The target was a tetratricopeptide repeat-containing protein from Bacillota, or possibly one domain of it.

Target sequence: MATKFSDKAEPHYLRAVHYEDLGRIEDAIREYRMANRIKKDLIPARKRLGDLLMRLGRIEEAIQQYQKATEITSQKRKWKRILVPDEDKYSLPQVLQSLAKAYEKLGQHDQVVITWQRITQSPPIHPGDDGIIAWAHQQLEREGIYEDHEK

The binder was a 126-residue nanobody, numbered here sequentially rather than by an antibody convention.

Starting sequence: QVQLQESGGGLVQAGGSLRLSCAASGNVYSIINSGWYRQAPGKERELVASINVLSRTNYADSVKGRFTISRDNAKNTVYLQMNSLKPEDTAVYYCAAHAVNIRRKGRLTLENVDYWGQGTQVTVSS

Predicted starting complex, target first:
Amino acid sequence: MATKFSDKAEPHYLRAVHYEDLGRIEDAIREYRMANRIKKDLIPARKRLGDLLMRLGRIEEAIQQYQKATEITSQKRKWKRILVPDEDKYSLPQVLQSLAKAYEKLGQHDQVVITWQRITQSPPIHPGDDGIIAWAHQQLEREGIYEDHEK
Amino acid sequence: QVQLQESGGGLVQAGGSLRLSCAASGNVYSIINSGWYRQAPGKERELVASINVLSRTNYADSVKGRFTISRDNAKNTVYLQMNSLKPEDTAVYYCAAHAVNIRRKGRLTLENVDYWGQGTQVTVSS
């Protein structure tokens, strides 16, 4: 049984982005959620909804969106079926960076460190991913969390 | 939870080489320091080598220049390459790990090891 669709989620996604640009925040959220109901593996909708929720101070909800996006990104198989602009094809390092910042906002330090480590071990896919990976290394270094006992 | 499984121990003649492996499973991204301890009969357990998530290493004076610790993130495995082995290297070798989800900060010390392997015997014959 084939359940393939001519991506009915795409109109909702594009409308959500447009509403966000217009400052119609409730409309944007509704459309992002509809896109996510229709296509559960639509990474850009989850990433952008997470970013919007972060700007609104709804940090726990943002974390949920980012977490799901990291699960999907790790599987990679779904990219072939997603028709979105190239700038919206988020990499695992990009989503993990957002997740780390969200955990930091909530003061969940062990999750922050775990997420930084996930970044440093992720393959770079996009221009700028090496910078995200370097950033995560710097965060781990600045925390001093790994100082050697021998000194 | 993290599980650590050592391998690579055995009997070797003085001057020989062995490579120990420590494969980690479970919540491996929580590990911030890994290393090897050893305990010879009648002796206290001592740090042999450590490596952190930034790949900074430390070695006991008695093994410097002969042993090398390394990490393969794709396999979640830490290695101890032991060259120029001496009879005094005879011991049970233990993989050890310290995890952030138990302490925010920490160096690898005997007191802060959160996870131990079961140990692997290394015997160096004279």

The site comprised helical stretches of the target at D110–Q121 and H137–E143, followed by a loop from G144 to H149. All structures and effects on binding described here were computed, not measured. Each variant carried two binder mutations and was compared with the reference, the best design up to that point.

## Variant 1: N33I and R107F

In the starting nanobody, N33 in CDR1 grazed target I145 and Y146, while R107 in CDR3 lay against target E147. Mutating both was predicted to weaken binding. The variant could not be placed reliably, so its contacts were unknown. Trading polar side chains for hydrophobic ones may have been unfavorable beside this acidic loop.

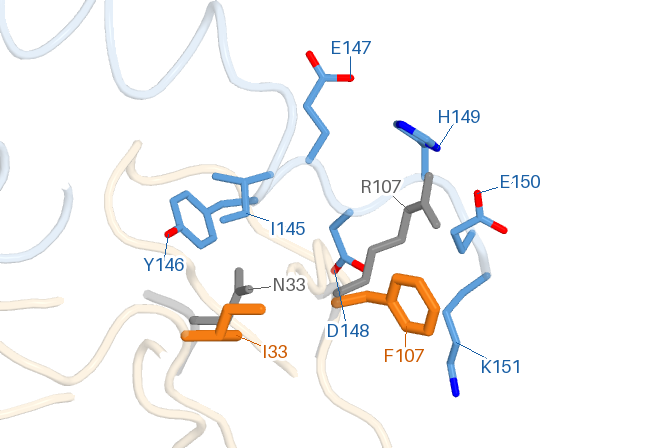
R107F and N33I near target I145–K151, with old side chains in gray, new ones in orange and target residues in blue. These views use one predicted model apiece and draw its polar contacts as dashes; the text counts only contacts that most of the models share.

## Variant 2: Y29A and R56H

Y29 in CDR1 rested against target R118 and Q121, and its backbone hydrogen-bonded to Q117. R56 in CDR2 formed a salt bridge with target E141. Predicted affinity was lower for the variant, and no dependable binding geometry emerged. Alanine lacks the broad aromatic surface, and the shorter, mostly neutral histidine is a poor salt-bridge partner, so either mutation could have contributed.

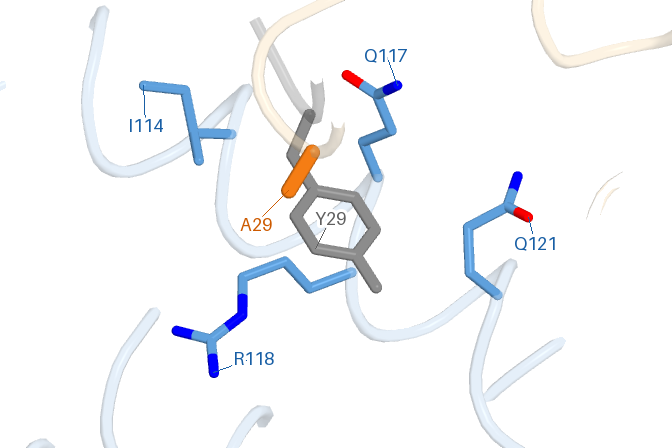
Y29A beside target I114, Q117, R118 and Q121.

## Variant 3: Y29K and R107Y

These mutations replaced the binder's ring against target R118 and Q121 and its arginine against E147. Together they were predicted to destabilize the complex. The binding mode was uncertain, but lysine could have been repelled by target R118, while tyrosine removed a positive charge near the acidic loop.

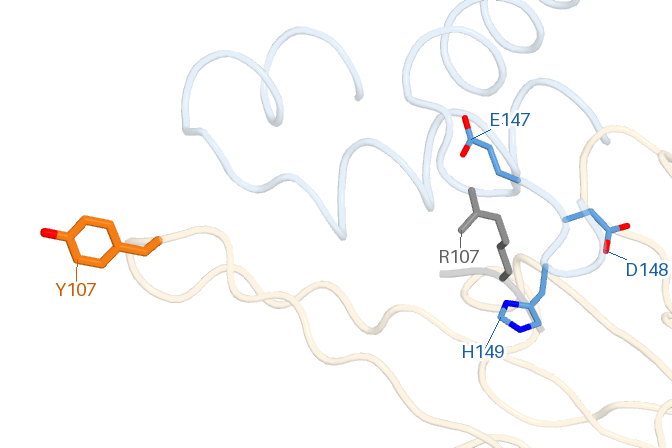
R107Y near target E147, D148 and H149, with the variant superimposed on the reference pose.

## Variant 4: V53Q and R107G

V53 in CDR2 sat against target Q117 and Y146, and R107 touched E147. The variant was predicted to bind more weakly, with no well-defined orientation. A compact nonpolar valine may have suited the tyrosine ring better than glutamine, and glycine left no side chain to meet E147.

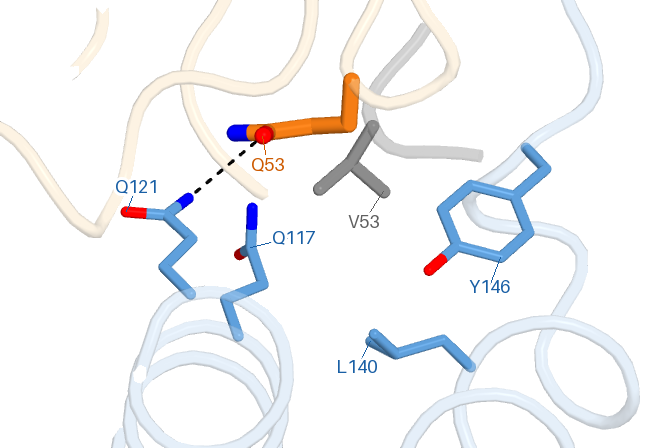
V53Q among target Q117, Q121, L140 and Y146.

## Variant 5: S50W and V53G

S50 in CDR2 had no persistent contact with the target, whereas V53 touched Q117 and Y146. The substitutions lowered predicted affinity and left the pose unresolved. Glycine presumably gave up the valine's packing, although the bulky tryptophan might also have disturbed the nanobody itself.

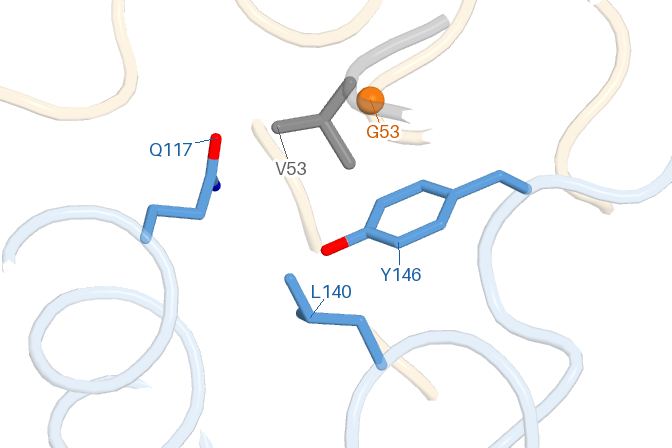
V53G near target Q117, L140 and Y146, overlaid on the reference pose.

## Variant 6: R56N and T109F

Binder R56 paired with target E141, while binder T109 in CDR3 made no lasting contact. This combination was predicted to weaken binding, and its placement was unreliable. Asparagine, like histidine earlier, lacks arginine's reach and dependable charge. The contacts offered no explanation for any effect of T109F.

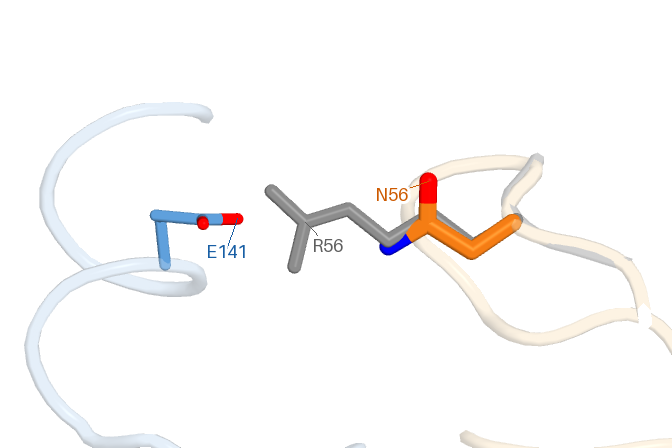
R56N near target E141, overlaid on the reference pose.

## Variant 7: A99V and K105R

In CDR3, A99 had no regular target partner, while K105 hydrogen-bonded to the backbone of target E143 and lay against I145. The pair was predicted to strengthen binding, and this variant became the reference.

R105 kept both interactions, added a salt bridge with target E143 and reached H149. Elsewhere, binder R56 gained a salt bridge with target E147. Arginine's broad guanidinium group can engage a backbone carbonyl and a carboxylate at once, which plausibly explained the gain. V99 made no steady contact, but an indirect effect on CDR3 could not be excluded.

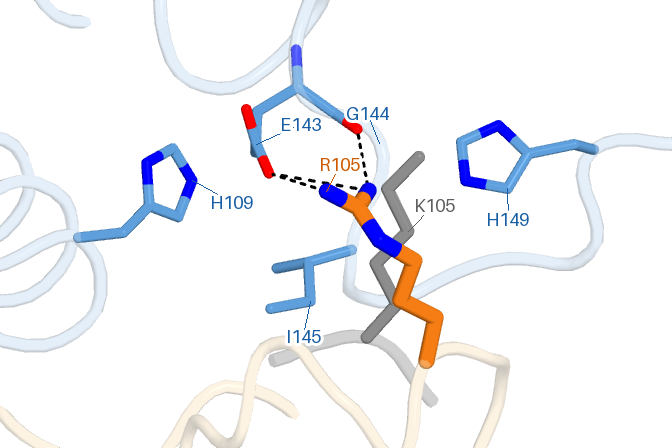
K105R among target H109, E143, G144, I145 and H149.

## Variant 8: Y29V and N52S

Y29 lay against target R118 and Q121, and N52 in CDR2 touched target Y146. Predicted affinity was much lower than for the new reference. No trustworthy pose was obtained, but both replacements were smaller and may have covered less of the target.

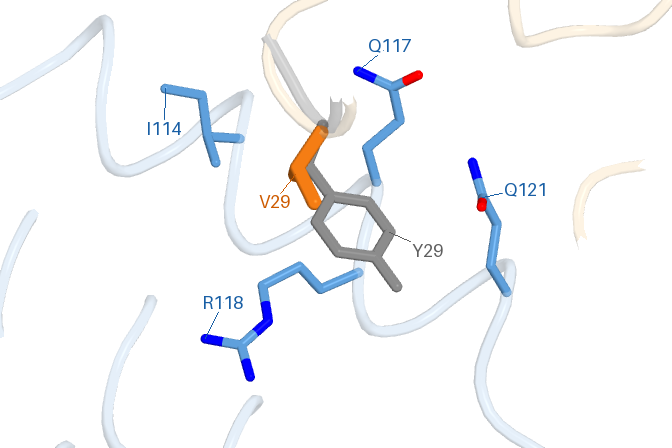
Y29V near target I114, Q117, R118 and Q121, overlaid on the reference pose.

## Variant 9: I32D and R105N

I32 in CDR1 touched target I145, as did R105, which also engaged E143 and H149. The mutations were predicted to destabilize the complex greatly, and the binding mode was unresolved. Aspartate may have been costly to bury against I145, and asparagine could not supply the salt bridge to E143.

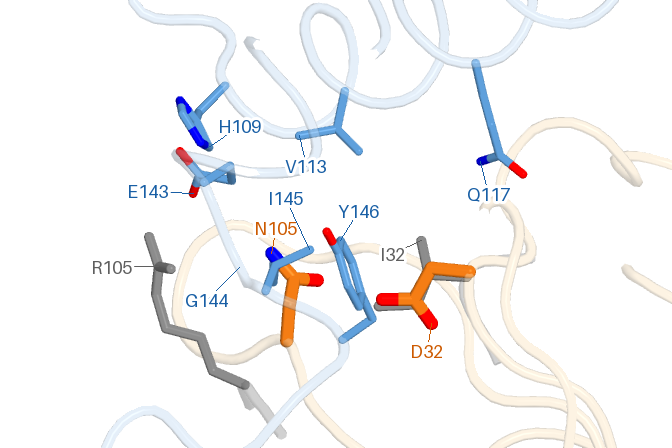
R105N and I32D near target V113, Q117 and E143–Y146, overlaid on the reference pose.

## Variant 10: Y29Q and N52S

This variant again altered the binder residues facing target R118 and Q121 and target Y146. Binding was predicted to be far weaker, with no reliable geometry. Glutamine may have been unable to replace the flat tyrosine ring, but N52S, shared with variant 8, could equally have accounted for both losses.

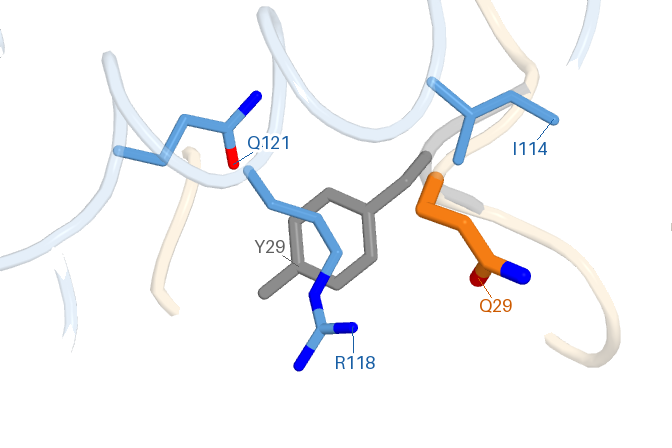
Y29Q near target I114, R118 and Q121, overlaid on the reference pose.

## Variant 11: R56N and R107M

In the reference, R56 formed salt bridges with target E141 and E147. R107 paired with target D148 and made a backbone-to-backbone hydrogen bond with Y146. Replacing both sharply lowered predicted affinity. The variant had no clear pose, and the likely cost was the loss of positive charge facing these carboxylates.

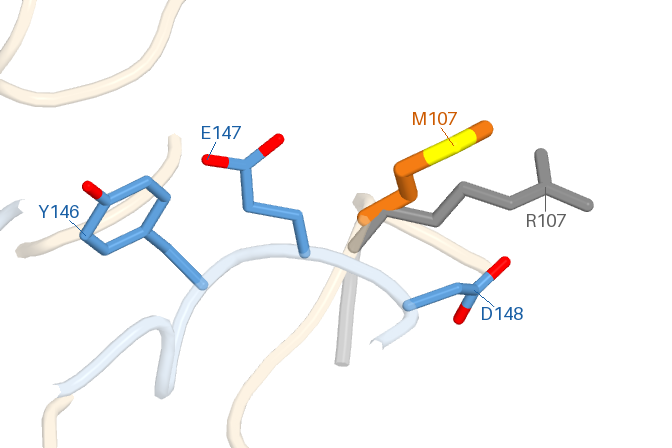
R107M near target Y146, E147 and D148, overlaid on the reference pose.

## Variant 12: I32Q and N101D

I32 rested against target I145, while N101 in CDR3 only brushed target D110 and I145. The mutations were predicted to stabilize the complex greatly, and both were carried forward in the new reference.

Q32 hydrogen-bonded to the backbone of target I145 and lay against both I145 and Y146, and binder L54 gained contact with target H137. Glutamine offers a nonpolar stem and a neutral hydrogen-bond donor at its tip, a combination absent from isoleucine and aspartate. D101, however, sat near the like charge of target D110, which would ordinarily be unfavorable. The contacts therefore pointed to Q32, although neither mutation was tested alone.

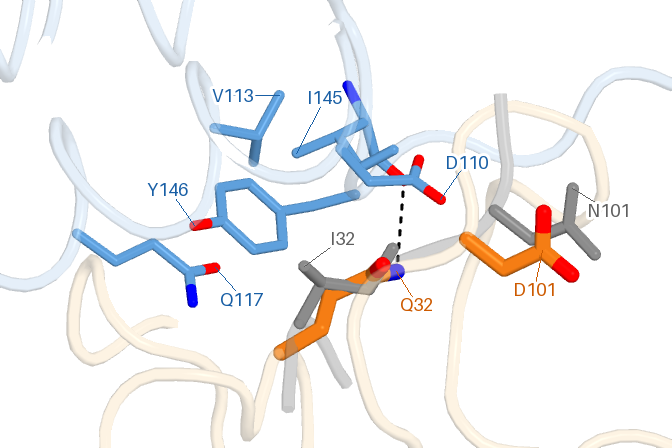
I32Q and N101D beside target D110, V113, Q117, I145 and Y146.

## Variant 13: N33G and L54I

N33 lightly touched target Y146, and L54 in CDR2 lay among target H137, L140, E141 and Y146. The variant was predicted to weaken binding markedly.

I54 retained only Y146, and G33 had no steady contact. Binder Q32 lost its hydrogen bond to I145, and both Q32 and N52 lost their packing against Y146. A new hydrogen bond from R56 to the Y146 backbone evidently did not compensate. Isoleucine branches closer to the backbone than leucine and may have fitted the helix poorly, while glycine may have loosened CDR1.

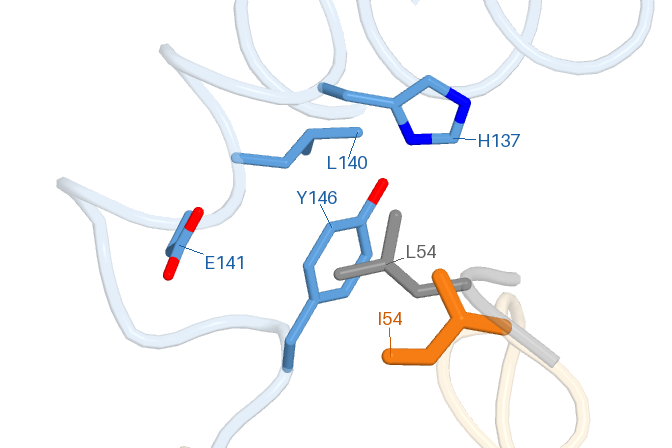
L54I beside target H137, L140, E141 and Y146.

## Variant 14: N33Y and G106H

N33 grazed target Y146, and G106 in CDR3 made a backbone-to-backbone hydrogen bond with target I145. Predicted affinity fell steeply, and the variant could not be positioned with confidence. Glycine permits close backbone approach, which histidine may have blocked. Tyrosine could also have crowded the loop.

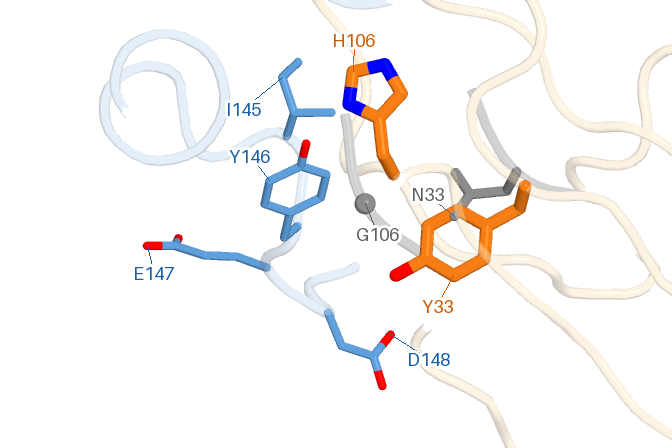
G106H and N33Y near target I145, Y146, E147 and D148.

## Variant 15: Q32L and R105H

Q32 hydrogen-bonded to the backbone of target I145, and R105 bound both the backbone and the carboxylate of E143. These mutations were predicted to destabilize the complex severely, leaving its geometry uncertain. Leucine's side chain cannot donate a hydrogen bond, and histidine probably lacked the length and charge to replace arginine.

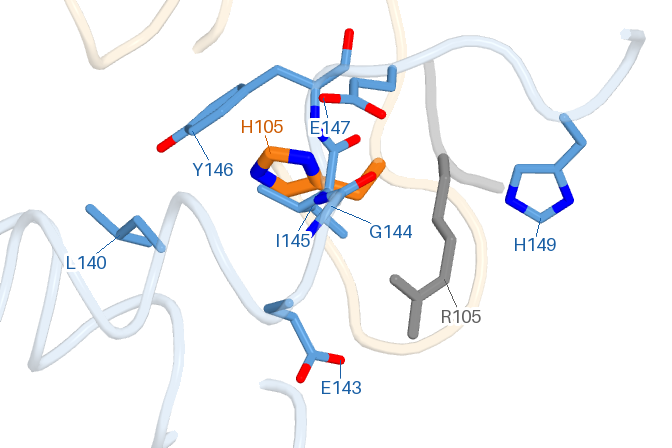
R105H near target L140, E143–E147 and H149, overlaid on the reference pose.

## The resulting design

Variant 12 was the best overall, carrying I32Q, A99V, N101D and K105R. Its predicted affinity was much higher than that of the starting nanobody, and its interface was modelled with moderate confidence.

Final sequence: QVQLQESGGGLVQAGGSLRLSCAASGNVYSIQNSGWYRQAPGKERELVASINVLSRTNYADSVKGRFTISRDNAKNTVYLQMNSLKPEDTAVYYCAAHVVDIRRRGRLTLENVDYWGQGTQVTVSS

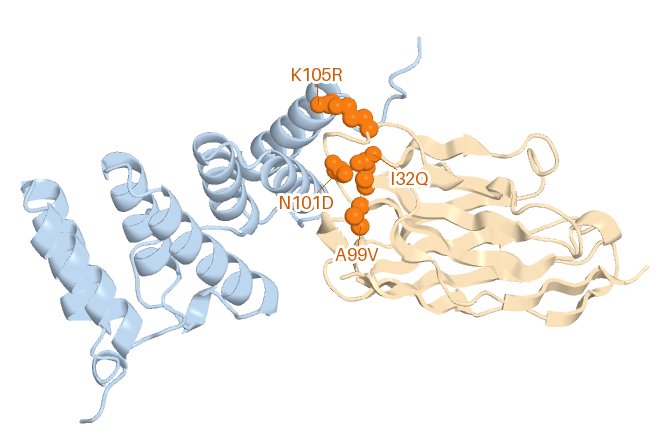
The final complex, with the target in pale blue, the binder in pale orange and the mutated side chains as orange spheres.

Because mutations came in pairs, preferences at single positions remained inferences. The predictions favored a binder that gripped the target's I145–Y146 segment through both its backbone and its side chains. Glutamine at binder position 32 and glycine at 106 supplied the hydrogen bonds, with N52, V53 and L54 packed around target Y146. On the target helix, they favored keeping the aromatic Y29 against R118 and Q121, alongside CDR1 backbone hydrogen bonds to Q117 and the nonpolar V100 against V113 and I114.

The acidic residues of the site appeared to call for long, positive side chains, with binder arginines at 56, 105 and 107 meeting target E141, E143 and D148, respectively. The predictions argued against neutralizing these arginines, replacing Y29 or V53, shrinking N52, altering the branching of L54, adding bulk at G106 or exchanging N33 for glycine or a large hydrophobic residue.